Scientist: The target is an ABC transporter ATPase from Bacteroidota, possibly just one domain of it: MSRVWAYIISKNLSTEELNSLKQAGINFVTGWTAHEQQLTASFEIFKDKIIIVKVNEDVTGASGCSIDKLTRFIKDAEKQFSIELLNRLLVAYKNNDDVEIVHSSKIKELLSENKISENTSVYNTSILTQSELNNWEQPLKETWLNKYLVKSN

The starting design is a 92-residue minibinder: DEDDEELAEKYLEQVNEYEKKLEDGEDETFARILDSLVQVFFFLGIKKEDGEYFFGKLLQAKTEAEFIKVLREIEKKYPKFSSEPYEKVLSQ

Backbone model:
């Protein structure tokens, strides 16, 4: 079973900032151990908007202490780049081939302007496993954001 | 406002606060499970009173055993909810 962590990047980073974040993430997973055993892990930034960390637990499983180190890395990255990575009120939605990040308070406005709809794909960043990541796109109407939908045409 | 339509945002704000208060040597596993549960509570149609009760107990849990006990209480009352995926991520 592969463990997965997803973190929405709160604002657009420059190419230089993204490269720095990618390098820091690669350095982190390269040195990331559990019980002094190297974790089989990866760090990537999906569409420059969402950090995805994975551990293949069929090799060596993550421990509580190893997960503490990930949390510390994430909080250090928030400070280094002046971003939020732990804000659950941020929403990532699919816009053609791009990913857009907005605060949930903007969803009603975007719906009223027809910039998104009930069928817009939202990325579920609350996923915990690779199996959930394989199906992390969900129509907006099937998420808690359903509350912003207007019943009339 | 405390109606059903605003509960998800309230719970997610509580998760944000929980994660920001994590000290060195603590991991975010409880926070990630809490985040996942906000979506699950919405889809299962958990009654407002039950959602407030269970989410409050989960936020107060100090150990994995206490957290798992609450997850199993949810499963007993709402059989479509499964605690097993969360128990697996909580296991050392």
């Amino acid at each position: 079973m592969s463990r997965v962590w997803a973190y929405i990047i709160s604002k657009n980073l420059s190419t230089e900032e993204l490269n720095s974040l990618k390098q820091a993430g690669i350095n982190f997973v390269t040195g990331w151990t559990a019980h002094e055993q190297q974790l089989t892990a990866s760090f990537e930034i999906f569409k420059d908007k969402i950090i995805i960390v994975k551990v293949n637990e069929d090799v060596t499983g993550a421990s509580g202490c190893s997960i503490d180190k990930l949390t510390r890395f994430i909080k250090d990255a928030e400070k280094q780049f002046s971003i939020e990575l732990l804000n659950r009120l941020l929403v990532a939605y699919k816009n053609n081939d791009d990913v857009e990040i907005v605060h949930s308070s903007k969803i009603k406005e975007l719906l009223s302007e027809n910039k998104i709809s009930e069928n817009t794909s939202v990325y579920n960043t609350s996923i915990l496993t690779q199996s959930e990541l394989n199906n992390w796109e969900q129509p907006l109407k099937e998420t808690w954001l359903n509350k912003y939908l207007v019943k009339s045409n | 406002d405390e109606d059903d339509e605003e509960l998800a945002e309230k719970y997610l704000e509580q998760v944000n606060e929980y994660e920001k208060k994590l000290e060195d040597g603590e991991d975010e596993t409880f926070a990630r499970i809490l985040d996942s549960l906000v979506q699950v509570f919405f889809f299962l149609g958990i009654k407002k009173e039950d959602g407030e009760y269970f989410f409050g107990k989960l936020l107060q849990a100090k150990t994995e055993a206490e957290f798992i006990k609450v997850l199993r209480e949810i499963e007993k009352k709402y059989p479509k909810f499964s605690s097993e995926p969360y128990e697996k991520v909580l296991s050392q």

What is the site like?

Colleague: The binder's first two helices lie across the target's Arg88, with nonpolar surface from Leu86, Leu89, Leu128 and Trp144, and hydrogen-bond partners such as Asn87 and Ser126. The binder's fifth helix also reaches target Leu128. All structures and outcomes here are computed, not measured, with each effect judged by comparing predicted interfaces.

Scientist: The first candidate edits the binder with Gln39→Lys/Gln92→His. Gln39, in helix 2, rests on target Trp144 and hydrogen-bonds to its backbone, while the terminal Gln92 touches target Ser63. What happens?

Colleague: It ranks higher and becomes the current lead. Lys39 stays against Trp144 and hydrogen-bonds to target Ser126, while His92 bonds to target Glu57. Either new bond could contribute.

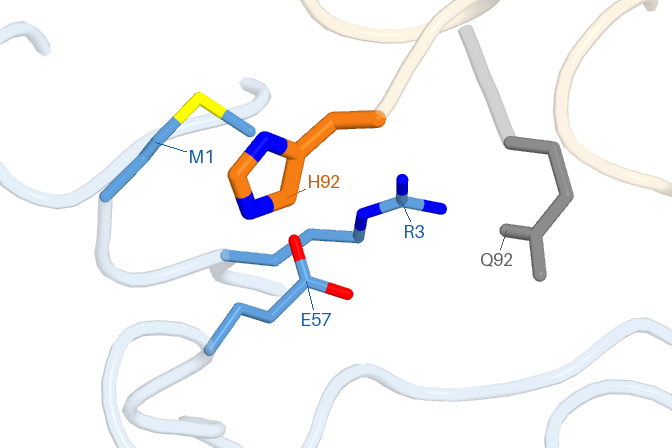
Gln92→His near target Met1, Arg3 and Glu57, with the old binder laid onto the new pose, the old side chain gray, the new orange and target residues blue. Only one of the repeated predictions is pictured each time, with dashes for its possible hydrogen bonds; only those that persist from model to model count as bonds in the text.

Scientist: Building on that, what about Asp4→Thr/Glu9→Gln in helix 1? Asp4 grazes target Lys147, and Glu9 contacts target Leu89 and hydrogen-bonds to Ser104 and Tyr148.

Colleague: Predicted affinity is lower. Thr4 has no stable partner, and Gln9 loses both hydrogen bonds, perhaps because a neutral amide is a weaker acceptor than a carboxylate.

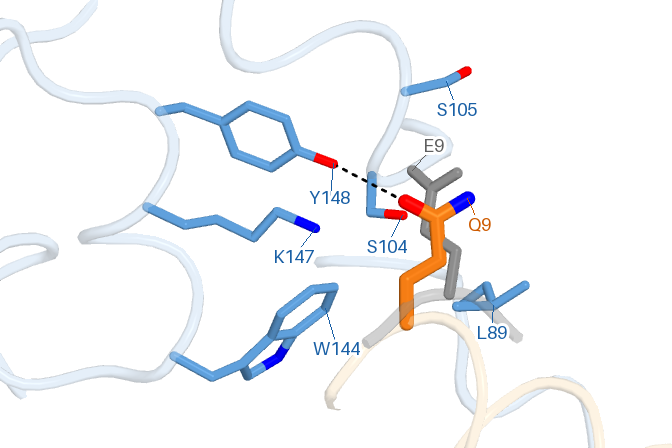
Glu9→Gln near target Leu89, Ser104 and Tyr148.

Scientist: And Asp24→Trp/Glu28→Trp? Asp24, in a loop, forms a salt bridge with target Arg72, and Glu28, in helix 2, lies against target Ile67.

Colleague: That ranks far lower. Trp24 touches target Asp68 and Arg72, and Trp28 spreads over Ile67, Asp68, Thr71 and Lys75. On this largely polar helix, the added contact probably cannot repay losing a salt bridge and covering charged groups.

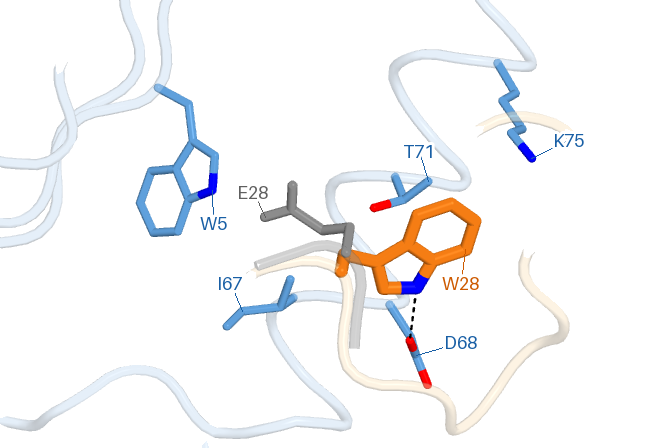
Glu28→Trp beside target Ile67, Asp68, Thr71 and Lys75.

Scientist: How does Ala8→Lys/Glu26→Asn fare? Ala8, in helix 1, sits against target Trp144, and Glu26, in helix 2, brushes target Asp68.

Colleague: It ranks much lower than the current lead. Neither new residue holds a contact, and binder Asp24 loses its salt bridge. A small methyl group may suit the tryptophan ring better than a long, charged chain, though neither edit is isolated.

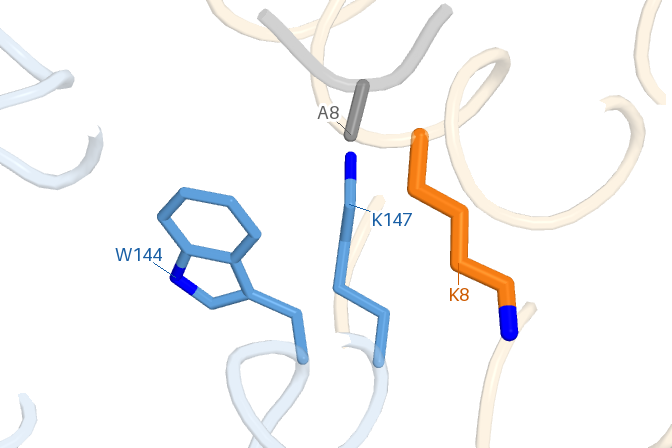
Ala8→Lys with target Trp144 and Lys147.

Scientist: Take Glu9→Thr/Asp35→Gln. Glu9 bonds to target Ser104 and Tyr148. Asp35, in helix 2, makes a salt bridge with target Arg88 and a hydrogen bond to Ser126.

Colleague: This candidate ranks lower. Thr9 bonds to target Lys147 instead. Gln35 hydrogen-bonds to Arg88 but cannot pair with its charge, and binder Lys39 loses its bond to Ser126. Weakening that polar network is a plausible cost.

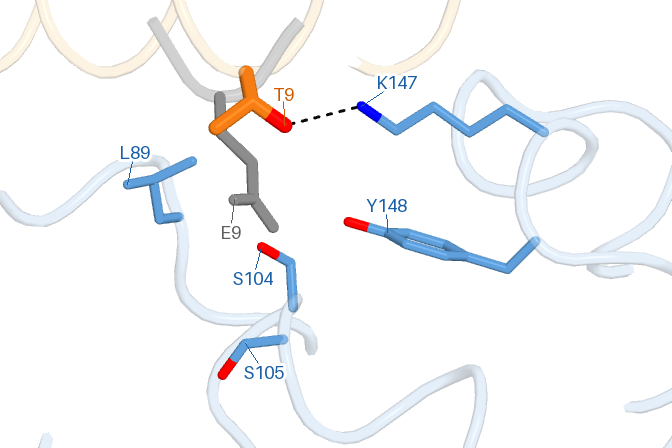
Glu9→Thr among target Leu89, Ser104, Lys147 and Tyr148.

Scientist: What of Glu9→Ser/Asn16→Tyr? Glu9 has those same partners. Asn16, in helix 1, hydrogen-bonds to target Asn87 and the backbone of Arg88.

Colleague: Predicted affinity is far lower. Ser9 hardly reaches the target. Tyr16 bonds to target Glu84 and lies on Leu86 and Asn87, giving up both original bonds. The short amide likely fits this loop better than a ring.

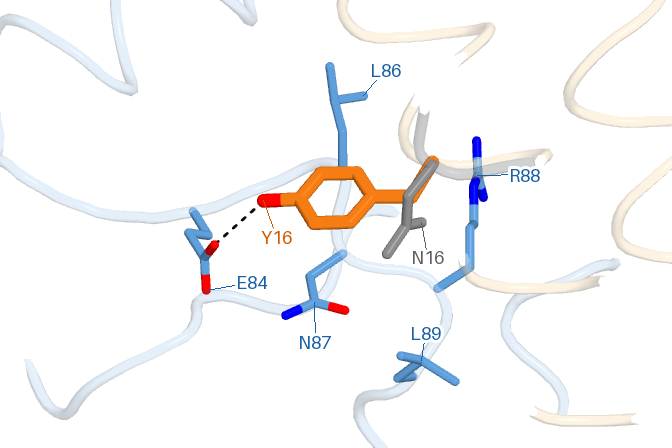
Asn16→Tyr with target Glu84, Leu86, Asn87 and Arg88.

Scientist: Consider Arg32→Leu/Ser36→Asn in helix 2. Arg32 bonds to the target backbone at Val4 and Ile127 and leans on Trp5 and Leu128. Ser36 grazes target Ser126.

Colleague: It ranks far lower, and the binder cannot be placed reliably, so its new contacts are unknown. Leucine's side chain cannot donate arginine's hydrogen bonds, which may be part of the reason.

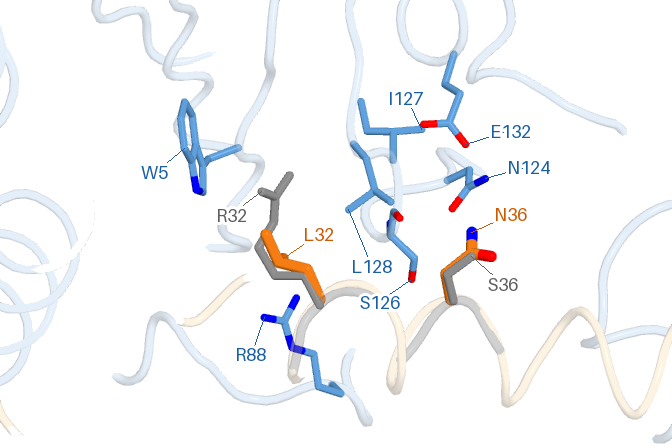
Arg32→Leu/Ser36→Asn laid onto the earlier pose, near target Trp5, Ser126, Ile127 and Leu128.

Scientist: And Glu13→Tyr/Val15→Asp in helix 1? Glu13 contacts target Leu89, while Val15 only skims target Arg88.

Colleague: Much lower in predicted affinity, with no dependable pose to explain why. Aspartate is a poor helix former, so the binder's own fold might suffer.

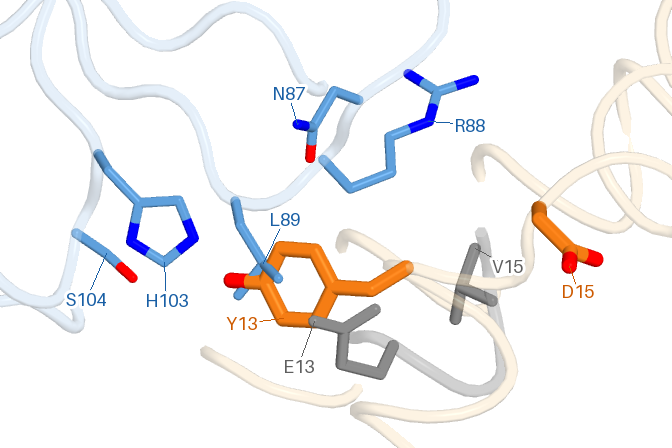
Edits Glu13→Tyr/Val15→Asp laid onto the earlier pose, near target Arg88 and Leu89.

Scientist: What about Asp35→Glu/His92→Gln? Asp35 links target Arg88 and Ser126, and His92 bonds to target Glu57.

Colleague: The pair ranks far lower. Glu35 keeps the salt bridge but loses the Ser126 hydrogen bond, and Gln92 loses the Glu57 bond. Length may matter at position 35 as well as charge, though either edit could be responsible.

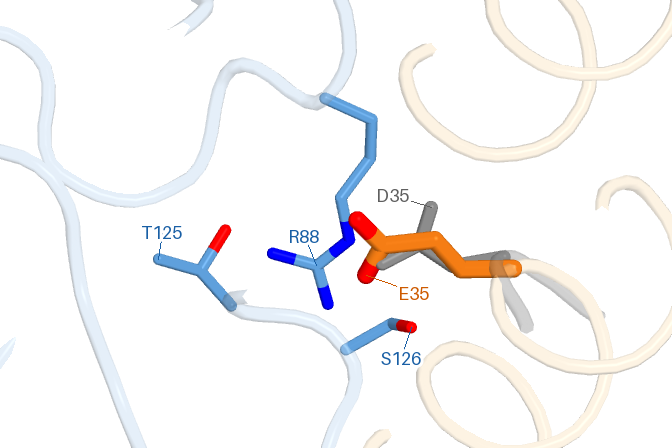
Asp35→Glu with target Arg88, Thr125 and Ser126.

Scientist: How about Asp24→Glu/Tyr86→Val? Asp24 pairs with target Arg72, and Tyr86, in helix 5, rests on target Leu128.

Colleague: Predicted affinity is much lower, and the binder's placement is uncertain. Valine might leave a gap where the ring was, but there are no reliable contacts to confirm that.

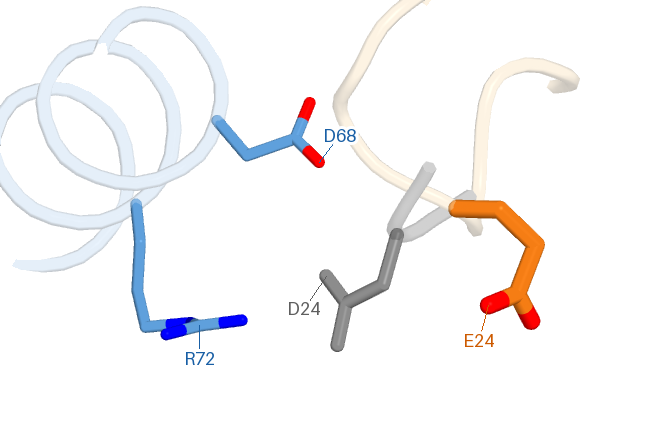
Asp24→Glu laid onto the earlier pose, beside target Asp68 and Arg72.

Scientist: And Lys20→Arg/Leu22→Ala? Lys20, in helix 1, and Leu22, in the following loop, both brush target Lys75.

Colleague: This ranks higher, so both edits join the current lead. Arg20 forms a salt bridge with target Glu78, lies on Leu86 and bonds to Lys75 through its own backbone. Ala22 still only grazes Lys75. Binder Glu28 gains a salt bridge to target Arg88, while Asp24 loses its own. Arginine's reach and broad charged tip plausibly help, though Ala22 may contribute.

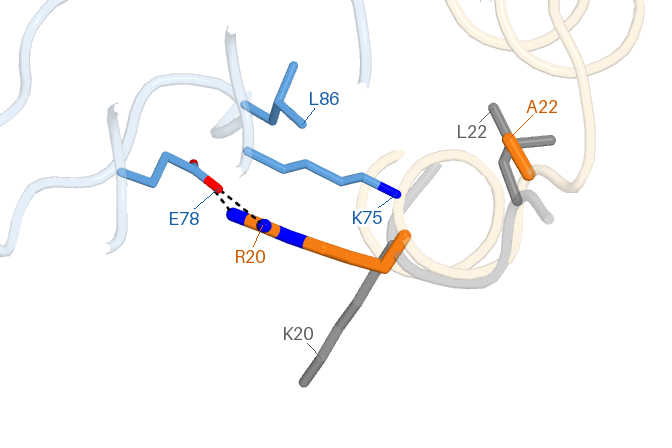
Lys20→Arg/Leu22→Ala near target Lys75, Glu78 and Leu86.

Scientist: From there, what does Asp4→Glu/His92→Gln do? Neither old residue holds a target contact in this lead.

Colleague: The ranking is essentially unchanged, and the lead stays. Glu4 pairs with target Lys151, and Gln92 touches target Met1 and Glu57. These contacts at the binder's ends seem to add little.

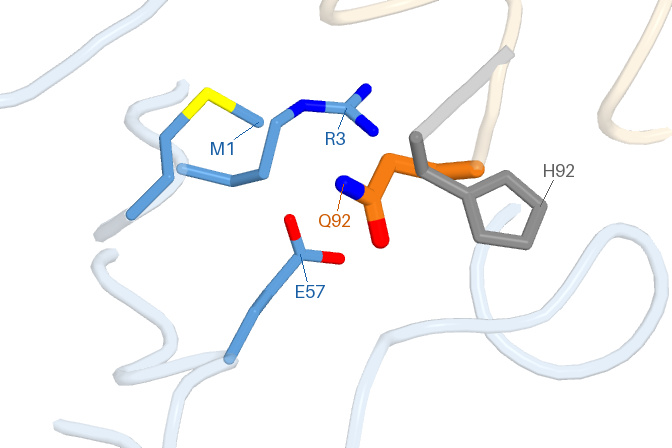
His92→Gln near target Met1, Arg3 and Glu57.

Scientist: Take Asn16→Phe/Ile33→Phe. Asn16 bonds to target Asn87 and Arg88, and Ile33, in helix 2, just reaches target Leu128.

Colleague: It ranks lower. Phe33 settles on Leu128 and Phe16 on target Leu86, but Asn16's hydrogen bonds vanish, as does binder Glu28's salt bridge. Nonpolar contact appears to be a poor substitute.

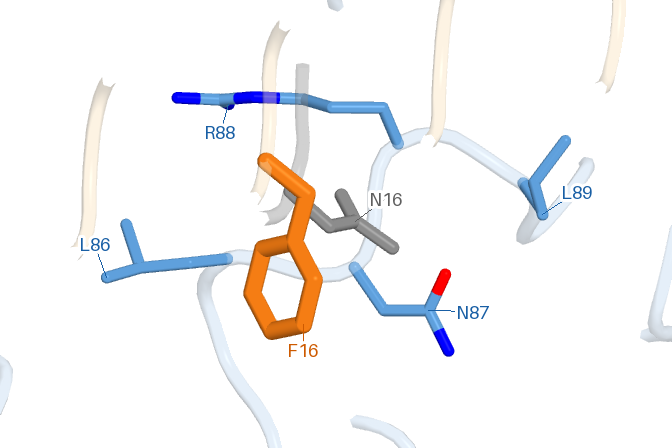
Asn16→Phe beside target Leu86, Asn87 and Arg88.

Scientist: And Asn16→Trp/Asp35→Thr? Both old residues hold target Arg88, one by its backbone and the other by its charge.

Colleague: Here predicted affinity is far lower. Trp16 bonds to the backbone of target Leu86 instead. Thr35 touches target Arg88 and Ser126 without bonding to either, and binder Glu28 loses its salt bridge too. Depriving Arg88 of these partners is the likely cost.

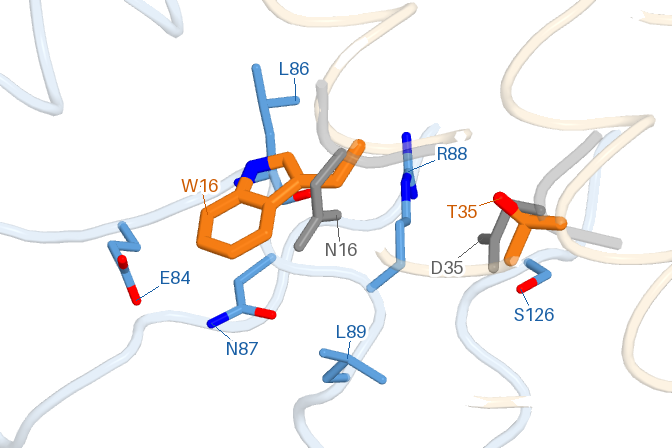
Asn16→Trp/Asp35→Thr with target Leu86, Asn87, Arg88 and Ser126.

Scientist: What about Arg20→Lys/Val89→Tyr? Arg20 engages target Lys75, Glu78 and Leu86. Binder Val89, in helix 5, contacts target Arg3 and Leu128.

Colleague: That ranks lower. Tyr89 keeps the same neighbours, while Lys20 merely brushes Lys75. This fits arginine being useful at position 20, although the tyrosine could also cost something.

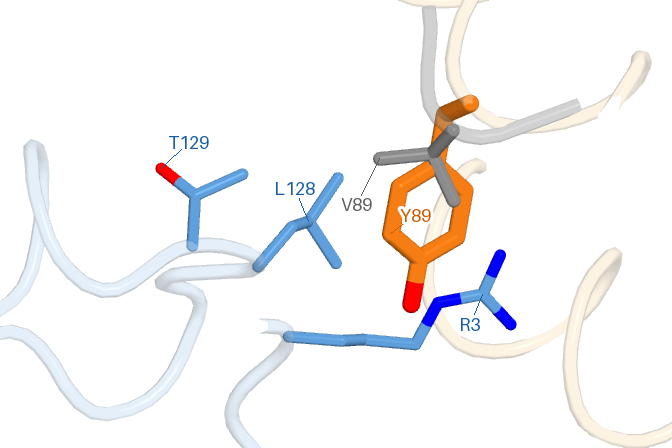
Val89→Tyr near target Arg3, Leu128 and Thr129.

Scientist: How does Leu12→Ala/Arg20→Met fare? Leu12, in helix 1, lies against target Leu89 and Trp144, and Arg20 pairs with target Glu78.

Colleague: It ranks much lower. Ala12 reaches Leu89 but not Trp144, and Met20 finds no lasting partner. Lost hydrophobic contact and lost charge pairing probably both matter.

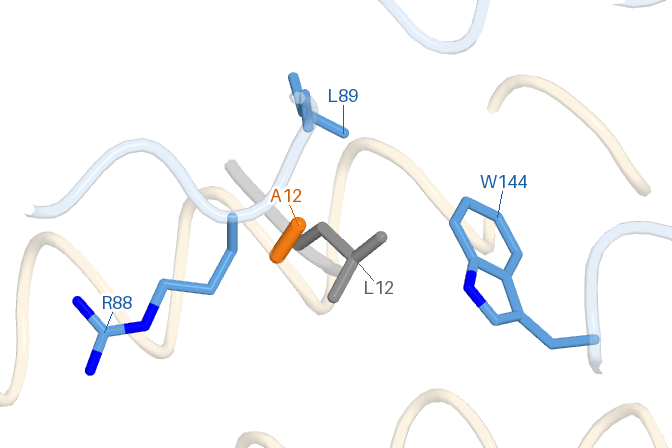
Leu12→Ala with target Arg88, Leu89 and Trp144.

Scientist: And Leu12→Lys/Asp35→Ala? Leu12 covers target Leu89 and Trp144, while Asp35 bonds to target Arg88 and Ser126.

Colleague: Predicted affinity is far lower. The binder adopts a different pose, with neither new residue in steady contact. Putting a charge at the nonpolar patch while removing a partner of Arg88 likely undermines the original arrangement.

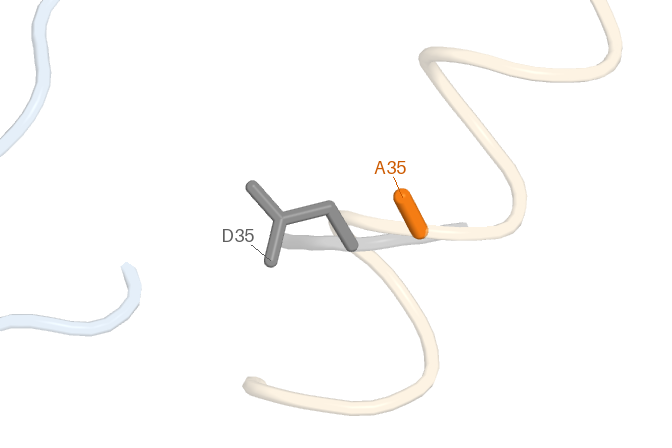
Asp35→Ala with the old binder laid onto the new pose, and no target residue close enough to draw.

Scientist: What of Phe42→Ser/Lys88→Glu? Phe42, in helix 2, bonds through its backbone to target Lys147. Binder Lys88, in helix 5, grazes target Met1.

Colleague: It ranks about level and is not carried forward. Ser42 only skims target Trp144 and Lys147, Glu88 rests on Met1, and binder Arg32 loses its bonds to the target backbone. Neither the old side chains nor those bonds appear essential here.

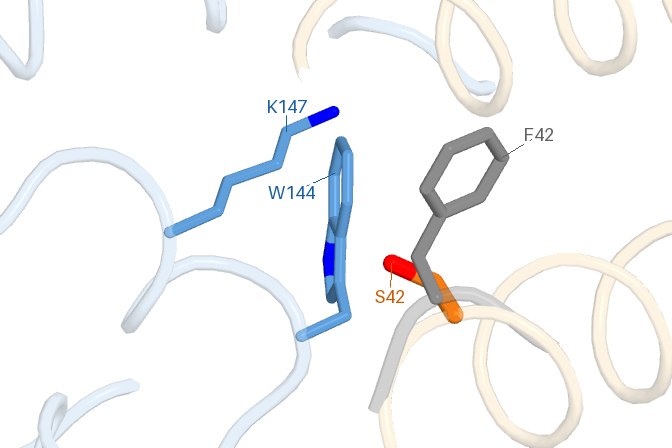
Phe42→Ser beside target Trp144 and Lys147.

Scientist: Which design is best overall?

Colleague: The one carrying Lys20→Arg/Leu22→Ala/Gln39→Lys/Gln92→His, which ranks far higher than the start and has a confidently predicted interface. Its sequence is: DEDDEELAEKYLEQVNEYERKAEDGEDETFARILDSLVKVFFFLGIKKEDGEYFFGKLLQAKTEAEFIKVLREIEKKYPKFSSEPYEKVLSH

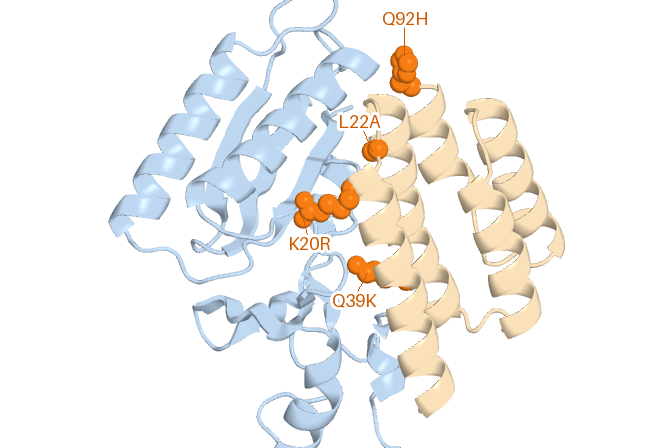
The final complex, with the target pale blue, the binder pale orange and side chains that differ from the start as orange spheres.

Scientist: So what does this target want from a binder?

Colleague: Every edit comes paired, so individual roles are inferred. The predictions favor a precise polar fit around target Arg88: a short amide at binder position 16 for its backbone, aspartate at 35 for its charge and for Ser126, and glutamates at 19 and 28. They favor small Ala8 and larger, nonpolar Leu12 over the target's Leu89 and Trp144 patch, with Glu9 kept alongside. Binder Arg20 suits target Glu78, Lys39 suits target Ser126, and Arg32 and Tyr86 look worth keeping near target Trp5 and Leu128.

The predictions disfavor aromatic rings at binder position 16, even conservative replacements at 35, lysine at 8 or 12, a shortened side chain at 12, and paired tryptophans at 24 and 28. In the best design, binder positions 4, 42, 88 and 92 appear more tolerant of change.